Fitting a nanobody to an acidic helical face of a PqqD family protein

The chemical problem at this site is that greasy and charged groups lie side by side. The target, a PqqD family protein from Halomonas, offers a hydrophobic patch between helices, with aspartates along one helix and in the adjoining loop. A binder has to cover the hydrocarbon without leaving buried carboxylates short of partners. Every structure and outcome here is a computed view of the interface, and none comes from a bench measurement.

Target sequence: MMINSGSIVRRNPVIIAAGVDEEIVMMSSDCGQYFGLSSVAAHIWRLMEEPVRIDTLVELLCEHYDIDPASCEADTLDFAKKMLDAGLFEEINY

Starting nanobody: QVQLVQSGGGLVQAGGSLRLSCAASVRRFSSARFGWYRQAPGKQRELVADINIIGATNYADSGKGRFTISRDNAKNTVYLQMNRLKPEDTAVYYCHAYRRGSGDDEAWGQGTQVTVSS

The predicted pose of the binder on its target:
Amino acid sequence: MMINSGSIVRRNPVIIAAGVDEEIVMMSSDCGQYFGLSSVAAHIWRLMEEPVRIDTLVELLCEHYDIDPASCEADTLDFAKKMLDAGLFEEINY
Amino acid sequence: QVQLVQSGGGLVQAGGSLRLSCAASVRRFSSARFGWYRQAPGKQRELVADINIIGATNYADSGKGRFTISRDNAKNTVYLQMNRLKPEDTAVYYCHAYRRGSGDDEAWGQGTQVTVSS
Repeated sequence: MMINSGSIVRRNPVIIAAGVDEEIVMMSSDCGQYFGLSSVAAHIWRLMEEPVRIDTLVELLCEHYDIDPASCEADTLDFAKKMLDAGLFEEINY
Repeated sequence: QVQLVQSGGGLVQAGGSLRLSCAASVRRFSSARFGWYRQAPGKQRELVADINIIGATNYADSGKGRFTISRDNAKNTVYLQMNRLKPEDTAVYYCHAYRRGSGDDEAWGQGTQVTVSS
């Protein structure tokens, strides 16, 4: 998937997810495989109750964590691409 | 600076499992990327797995499907779970930290020997 900082992503609504302590456990709609999110990734999932721009996610993370902005952007994009490829996120195109 | 202390290696029979741990003494653990590398005698050090600030992972083909890298920001620790070990996995394993920015930007653990006997 080709995305950038201006891309808008959302949780794929068909994914079954549940919180366990500070982690999130979810099942992919593709094959019933389990996925786990912890730490910062779990936080991103929680921030996505509504569709969100990648640059907004980066801004929120940098406000909350002590993370270098350039590294945060690069790593958030990489994470989002992986989540899109796994069908856990969806991109919204307008 | 950054100090990485490894544990969990040792001798194991083929087909067995080991979990390597890497405790990081860093103020900004959550802003660092981590990786595991290995070096067998007479060979160049090679990447085994890495994990970025958000938790996204990449694996070298040699361990894909058998190895899992993870990080626990609350414990400032990085792990490498190695399953279905083979004699060719025998090597010294090193954890690696990398942080982009104005501070220290690279550190290596002391290394831990993993020996897989047939």

Numbering runs sequentially along each chain, with no antibody scheme. In the starting model, the binder's CDR1 makes salt bridges from Arg28 to target Asp66 and from Arg33 to target Asp75. CDR2 lies against the helices, and framework Asn73 hydrogen bonds to target Ser39. Every swap is in the binder, and each mutant is compared with the parent sequence, meaning the best design up to that point.

Asn52Asp, in CDR2, is expected to reduce affinity. The asparagine rests on target Asp75 and hydrogen bonds to its backbone and to Asp78, whereas the mutant has no reliable placement. Aspartate gives up the amide donor and probably suffers repulsion from both carboxylates.

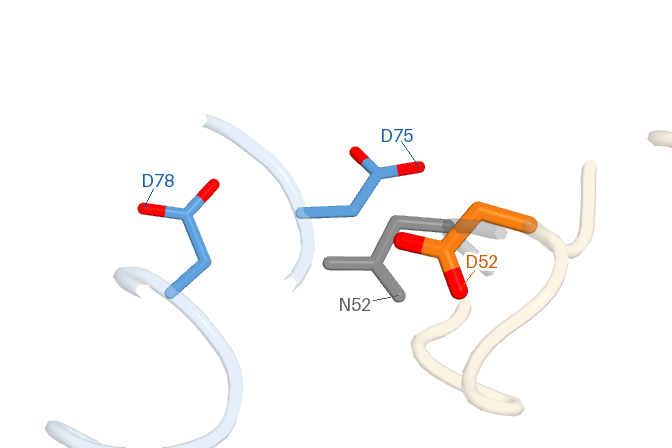
Asn52Asp near Asp75 and Asp78, with the old side chain gray, the new one orange and target residues blue. Each close-up shows one of several predicted models, with close polar atoms joined by dashes; a bond that most other predictions lack is treated as absent in the text.

Ile54Leu, also in CDR2, is computed to be unfavorable. Isoleucine sits against target Val40, Ala41, Asp75 and Phe79, but with leucine the complex becomes uncertain. Since the two are isomers, the position of the branch presumably matters.

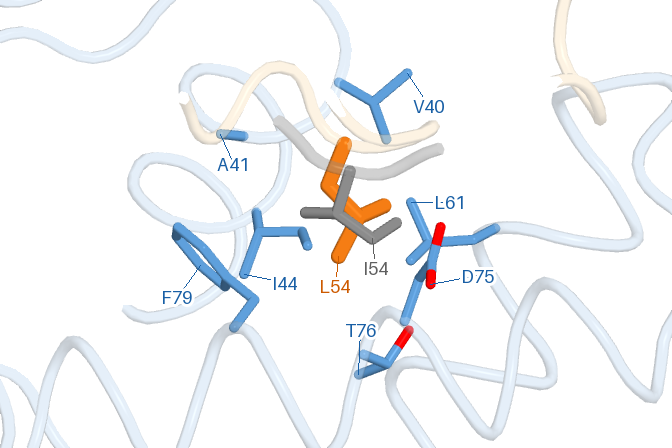
Ile54Leu among target Val40, Ala41, Ile44 and Phe79.

The calculation disfavors Asn52Arg. A cation might seem suited to target Asp75 and Asp78, yet no dependable model emerges to replace the asparagine's hydrogen bonds. Arginine may be too long for such close quarters.

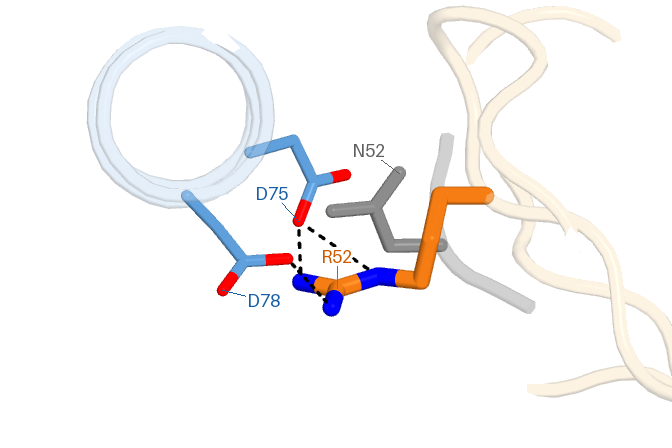
Arginine in place of Asn52, beside target Asp75 and Asp78.

Arg33Lys, in CDR1, is expected to lower affinity. Arginine forms a salt bridge with target Asp75, and the lysine mutant cannot be placed with confidence. Charge alone appears insufficient without the guanidinium's reach and multiple donors.

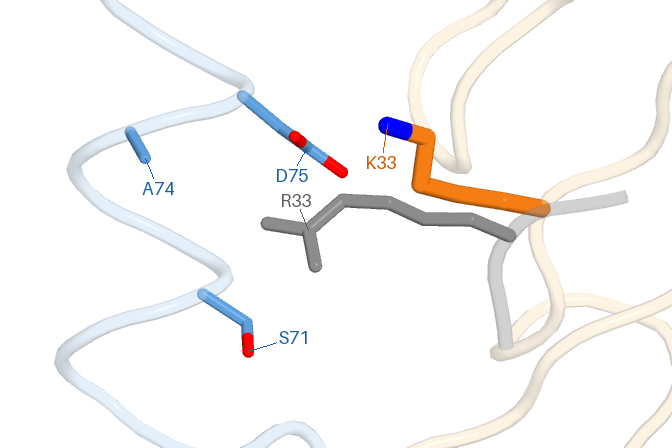
Arg33Lys with target Ser71, Ala74 and Asp75.

Arg33Met is likewise computed to be unfavorable, and its docking is unresolved. Methionine keeps a long flexible chain but offers target Asp75 neither charge nor a donor.

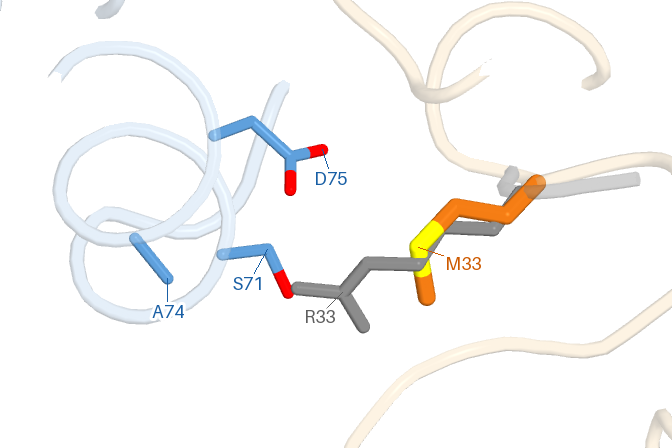
Arg33Met alongside target Ser71 and Asp75.

With Ser31Tyr, in CDR1, predicted affinity falls. The serine only grazes target Asp66 and Ile67, and tyrosine yields no trustworthy complex. Light contact evidently need not mean room for a ring.

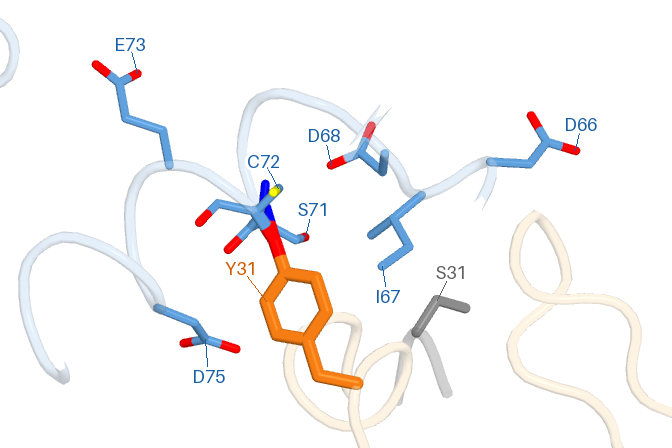
Ser31Tyr near target Asp66, Ile67 and Asp68.

Arg33Ser is disfavored by the calculation, again without a settled binding mode. Serine is probably too short to replace the bridge to target Asp75, so none of these substitutes displaces arginine.

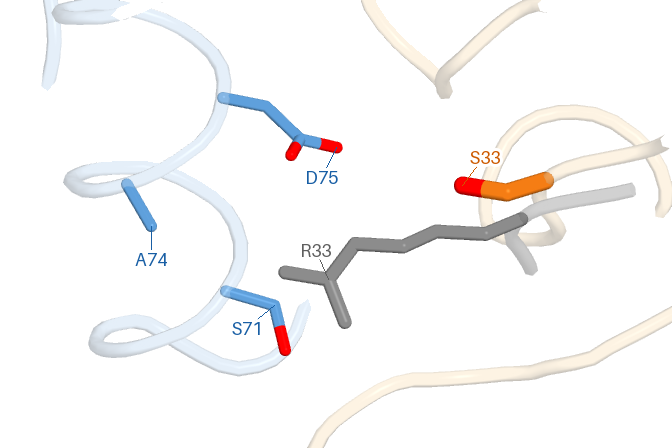
Arg33Ser opposite target Ser71, Ala74 and Asp75.

Arg28Asn, in CDR1, is expected to enhance affinity. The salt bridge to target Asp66 gives way to packing against that residue and a hydrogen bond to its backbone. A short side chain close to the loop may be worth more than a flexible ion pair. Asn28 enters the parent sequence.

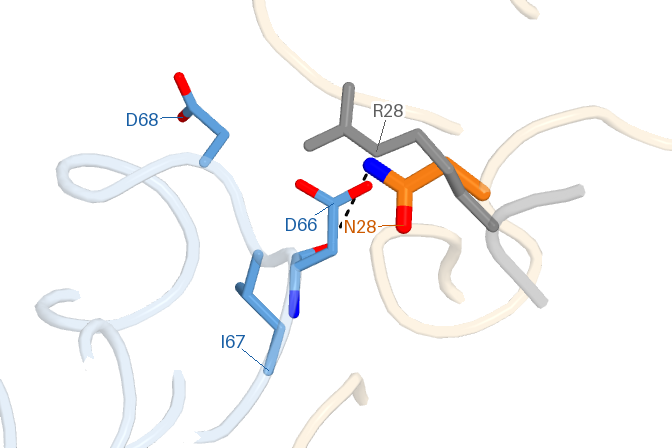
Arg28Asn by target Asp66, Ile67 and Asp68.

Ala56Ser, in CDR2, is computed to be unfavorable. Alanine touches target Phe79 and Lys82; serine keeps Lys82 and hydrogen bonds to Asp78, but leaves the ring. Binder Ser30, Ser31 and Arg33 gain contacts, while Asn28 and Asn52 lose hydrogen bonds. The hydroxyl may trade away useful hydrophobic contact while competing with Asn52 for target Asp78.

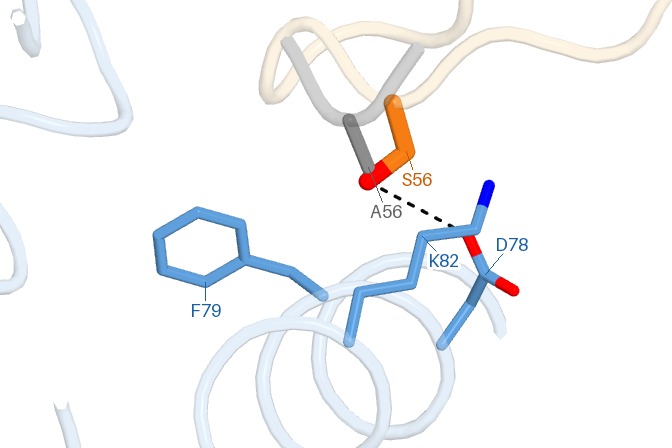
Ala56Ser with target Asp78, Phe79 and Lys82.

Ser31Asn is expected to reduce affinity. Both residues lean on target Ile67, and binder Asn28 even gains a hydrogen bond to target Asp66. The contacts do not explain the loss.

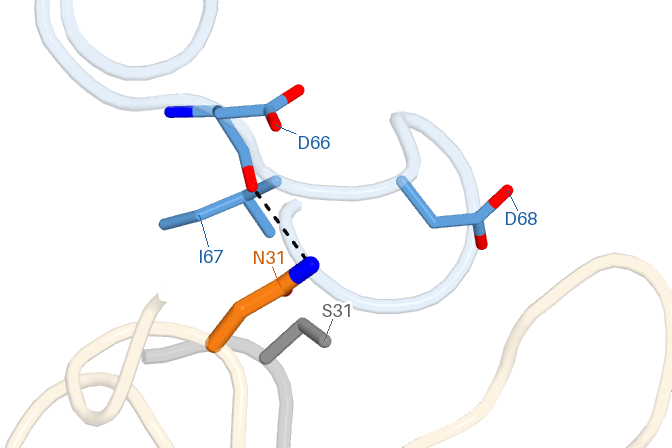
Ser31Asn next to target Asp66 and Ile67.

Asn28His + Ile54Val + Ala56Val is favored by the calculation and becomes the parent sequence. His28 stays against target Asp66 without the backbone hydrogen bond. Val54 gives up target Val40 but retains Ala41, Ile44, Asp75 and Phe79, while Val56 adds Asp78 to its contacts with Phe79 and Lys82.

Elsewhere, binder Ser30 meets target Tyr65, and binder Ser31 and Arg33 hydrogen bond to the backbones of target Asp66 and Ser71, respectively. Binder Asn52 and Asn58 lose hydrogen bonds. Trimming one side chain while enlarging its neighbor may seat CDR2 better, but no single swap can take the credit.

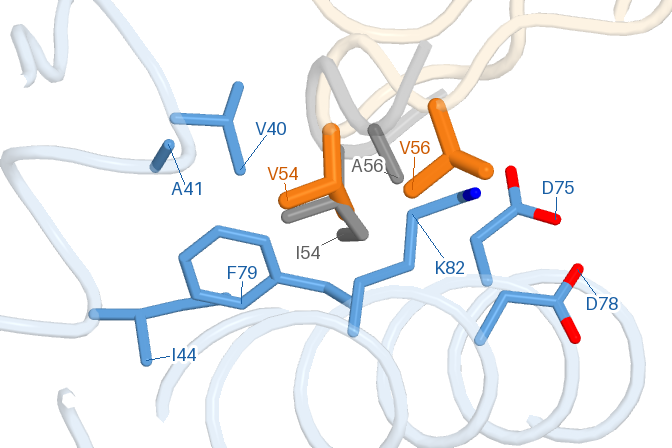
Ile54Val + Ala56Val against target Ala41, Ile44, Asp78, Phe79 and Lys82.

His28Arg is expected to reduce affinity sharply. The restored arginine touches target Asp66, as histidine does, but forms no salt bridge. Binder Ser30 loses target Tyr65, and binder Arg33 no longer packs against target Ser71, suggesting that the long side chain unsettles CDR1.

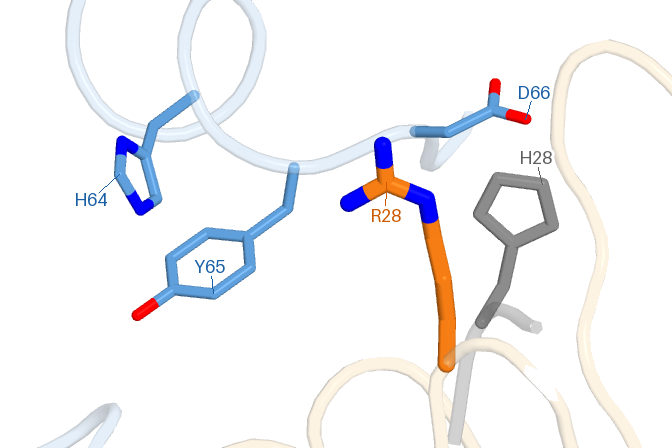
His28Arg beside target His64, Tyr65 and Asp66.

His28Ile + Val54Phe + Val56Tyr is computed to be strongly unfavorable. The parent's contacts with target Asp66 and the patch around Phe79 give way to an ill-defined complex. Two aromatic rings could overfill the space the valines occupy, though Ile28 may contribute too.

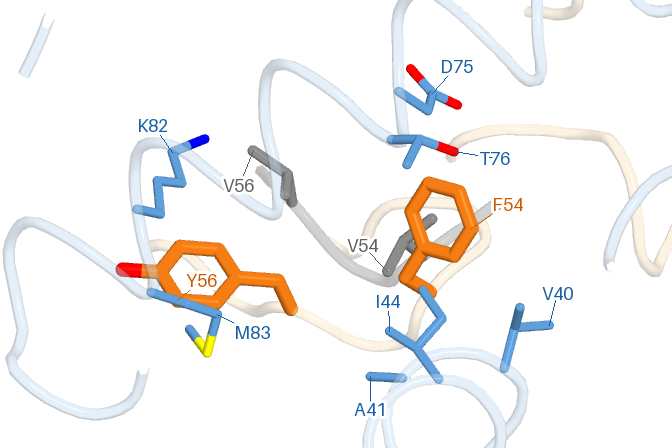
Val54Phe + Val56Tyr near target Val40, Ile44, Asp75 and Lys82.

The calculation disfavors Ser30Leu, in CDR1. Leucine lies against target Tyr65 just as serine does, while binder Val54 shifts from target Ala41 to Val40. The added hydrocarbon finds no new partner, although that hardly accounts for the decline.

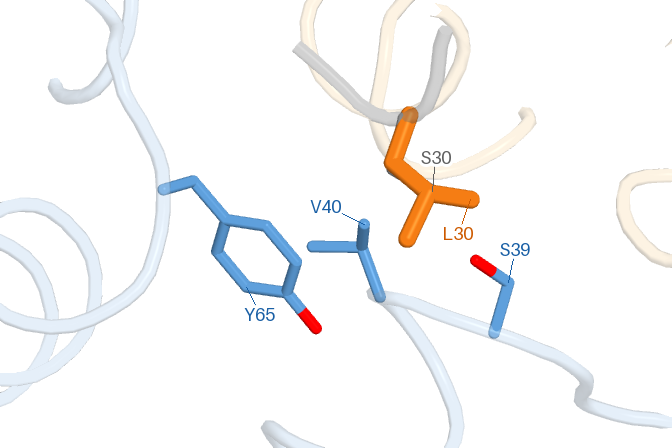
Ser30Leu with target Ser39, Val40 and Tyr65.

For Asn52Gly + Val56Thr + Arg100Ile, a large drop in affinity is predicted, and the binder's position is uncertain. Glycine removes the amide that now hydrogen bonds to target Asp75, and threonine brings a hydroxyl toward target Phe79. In CDR3, isoleucine replaces an arginine that lies against target Asp68 and pairs with it backbone to backbone. Any of these could be responsible.

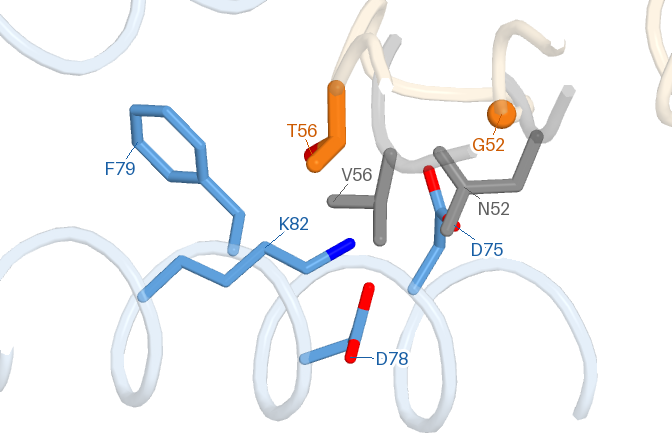
Asn52Gly + Val56Thr facing target Asp75, Asp78, Phe79 and Lys82.

Arg33Lys + Val54Leu + Arg100Asn is heavily disfavored by the calculation, with no credible docked structure. The swaps affect contacts with target Ser71 and Asp75, the hydrophobic patch, and Asp68. Lys33 and Leu54 were each unfavorable alone in the starting design, so this says little about Asn100.

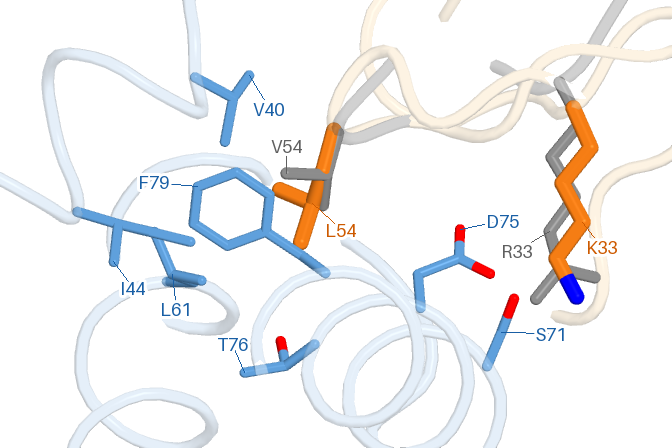
Arg33Lys + Val54Leu among target Ile44, Ser71, Asp75 and Phe79.

Ser30Asn + Asn52Glu + Val54Ile is expected to reduce affinity greatly. The parent's contacts with target Tyr65, Asp75 and the hydrophobic patch are replaced by no clear arrangement. Ile54 was accommodated earlier, making glutamate beside the target's aspartates the likelier liability, but the swaps are not separated.

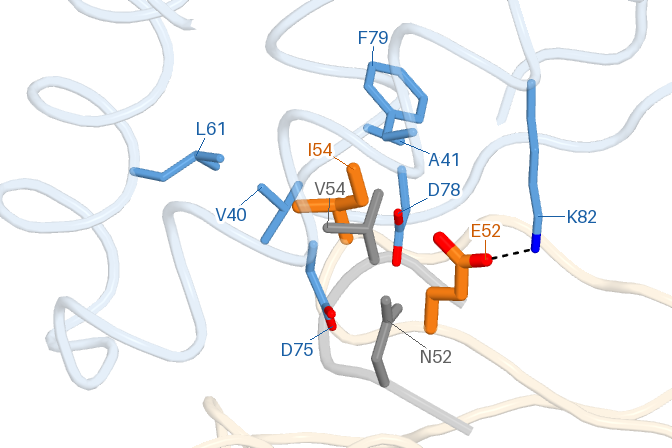
Asn52Glu + Val54Ile near target Val40, Asp75, Asp78 and Phe79.

Ile53Phe, in CDR2, is computed to be favorable and is kept. Isoleucine touches target Ile67 and Asp75, with a hydrogen bond from its backbone to Asp75. Phenylalanine preserves all this and also reaches target Val40, Tyr65 and Cys72, while binder Ser31 settles against target Asp66. The ring appears to fill hydrophobic space that isoleucine leaves open.

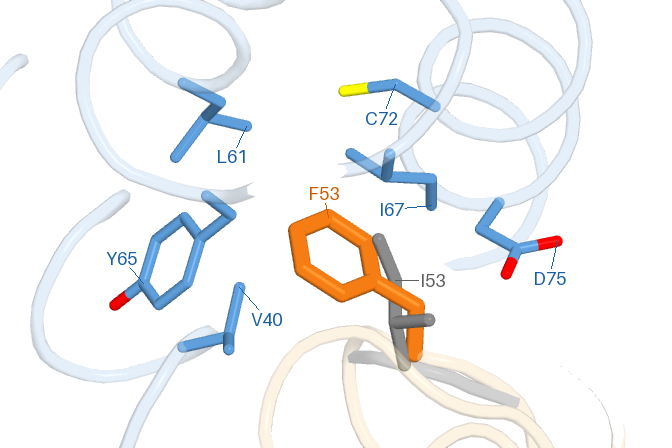
Ile53Phe among target Val40, Tyr65, Ile67, Cys72 and Asp75.

The best design overall is therefore Arg28His + Ile53Phe + Ile54Val + Ala56Val. It has a confidently modelled interface and is expected to bind much more strongly than the starting nanobody.

Final nanobody: QVQLVQSGGGLVQAGGSLRLSCAASVRHFSSARFGWYRQAPGKQRELVADINFVGVTNYADSGKGRFTISRDNAKNTVYLQMNRLKPEDTAVYYCHAYRRGSGDDEAWGQGTQVTVSS

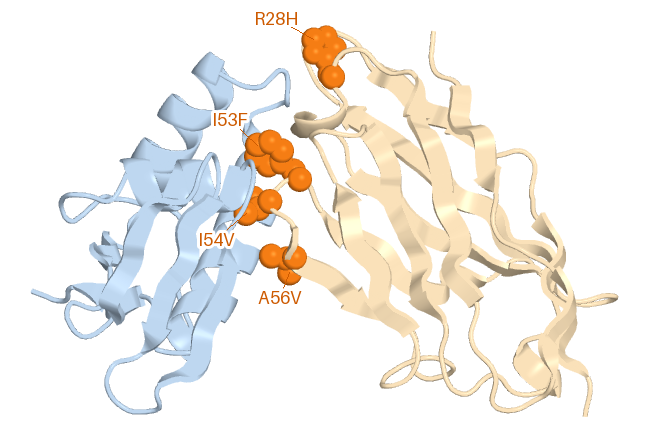
The final complex, with the target pale blue, the binder pale orange and side chains that differ from the start as orange spheres.

The predictions favor a carefully sized hydrophobic core in CDR2. Binder position 53 takes an aromatic ring toward target Val40, Tyr65, Ile67 and Cys72. Position 54 suits a beta-branched side chain against target Ala41, Ile44 and Phe79, and position 56 a small nonpolar one by Phe79 and Lys82, with the valines at both supported only as part of a combined change.

Around that core, the calculations favor binder Arg33 bridging to target Asp75 and a neutral asparagine at 52. Toward the target's Tyr65 to Asp68 loop, they prefer histidine or asparagine over arginine at 28, and serines at 30 and 31. CDR3 also holds this loop in the final model, with Arg99 and Ser102 on target Asp66 and Arg100 on target Asp68, though none was varied alone. The predictions argue against either charge at 52, leucine at 54, a hydroxyl at 56, extra bulk at 30 or 31, and replacing Arg33, even with lysine.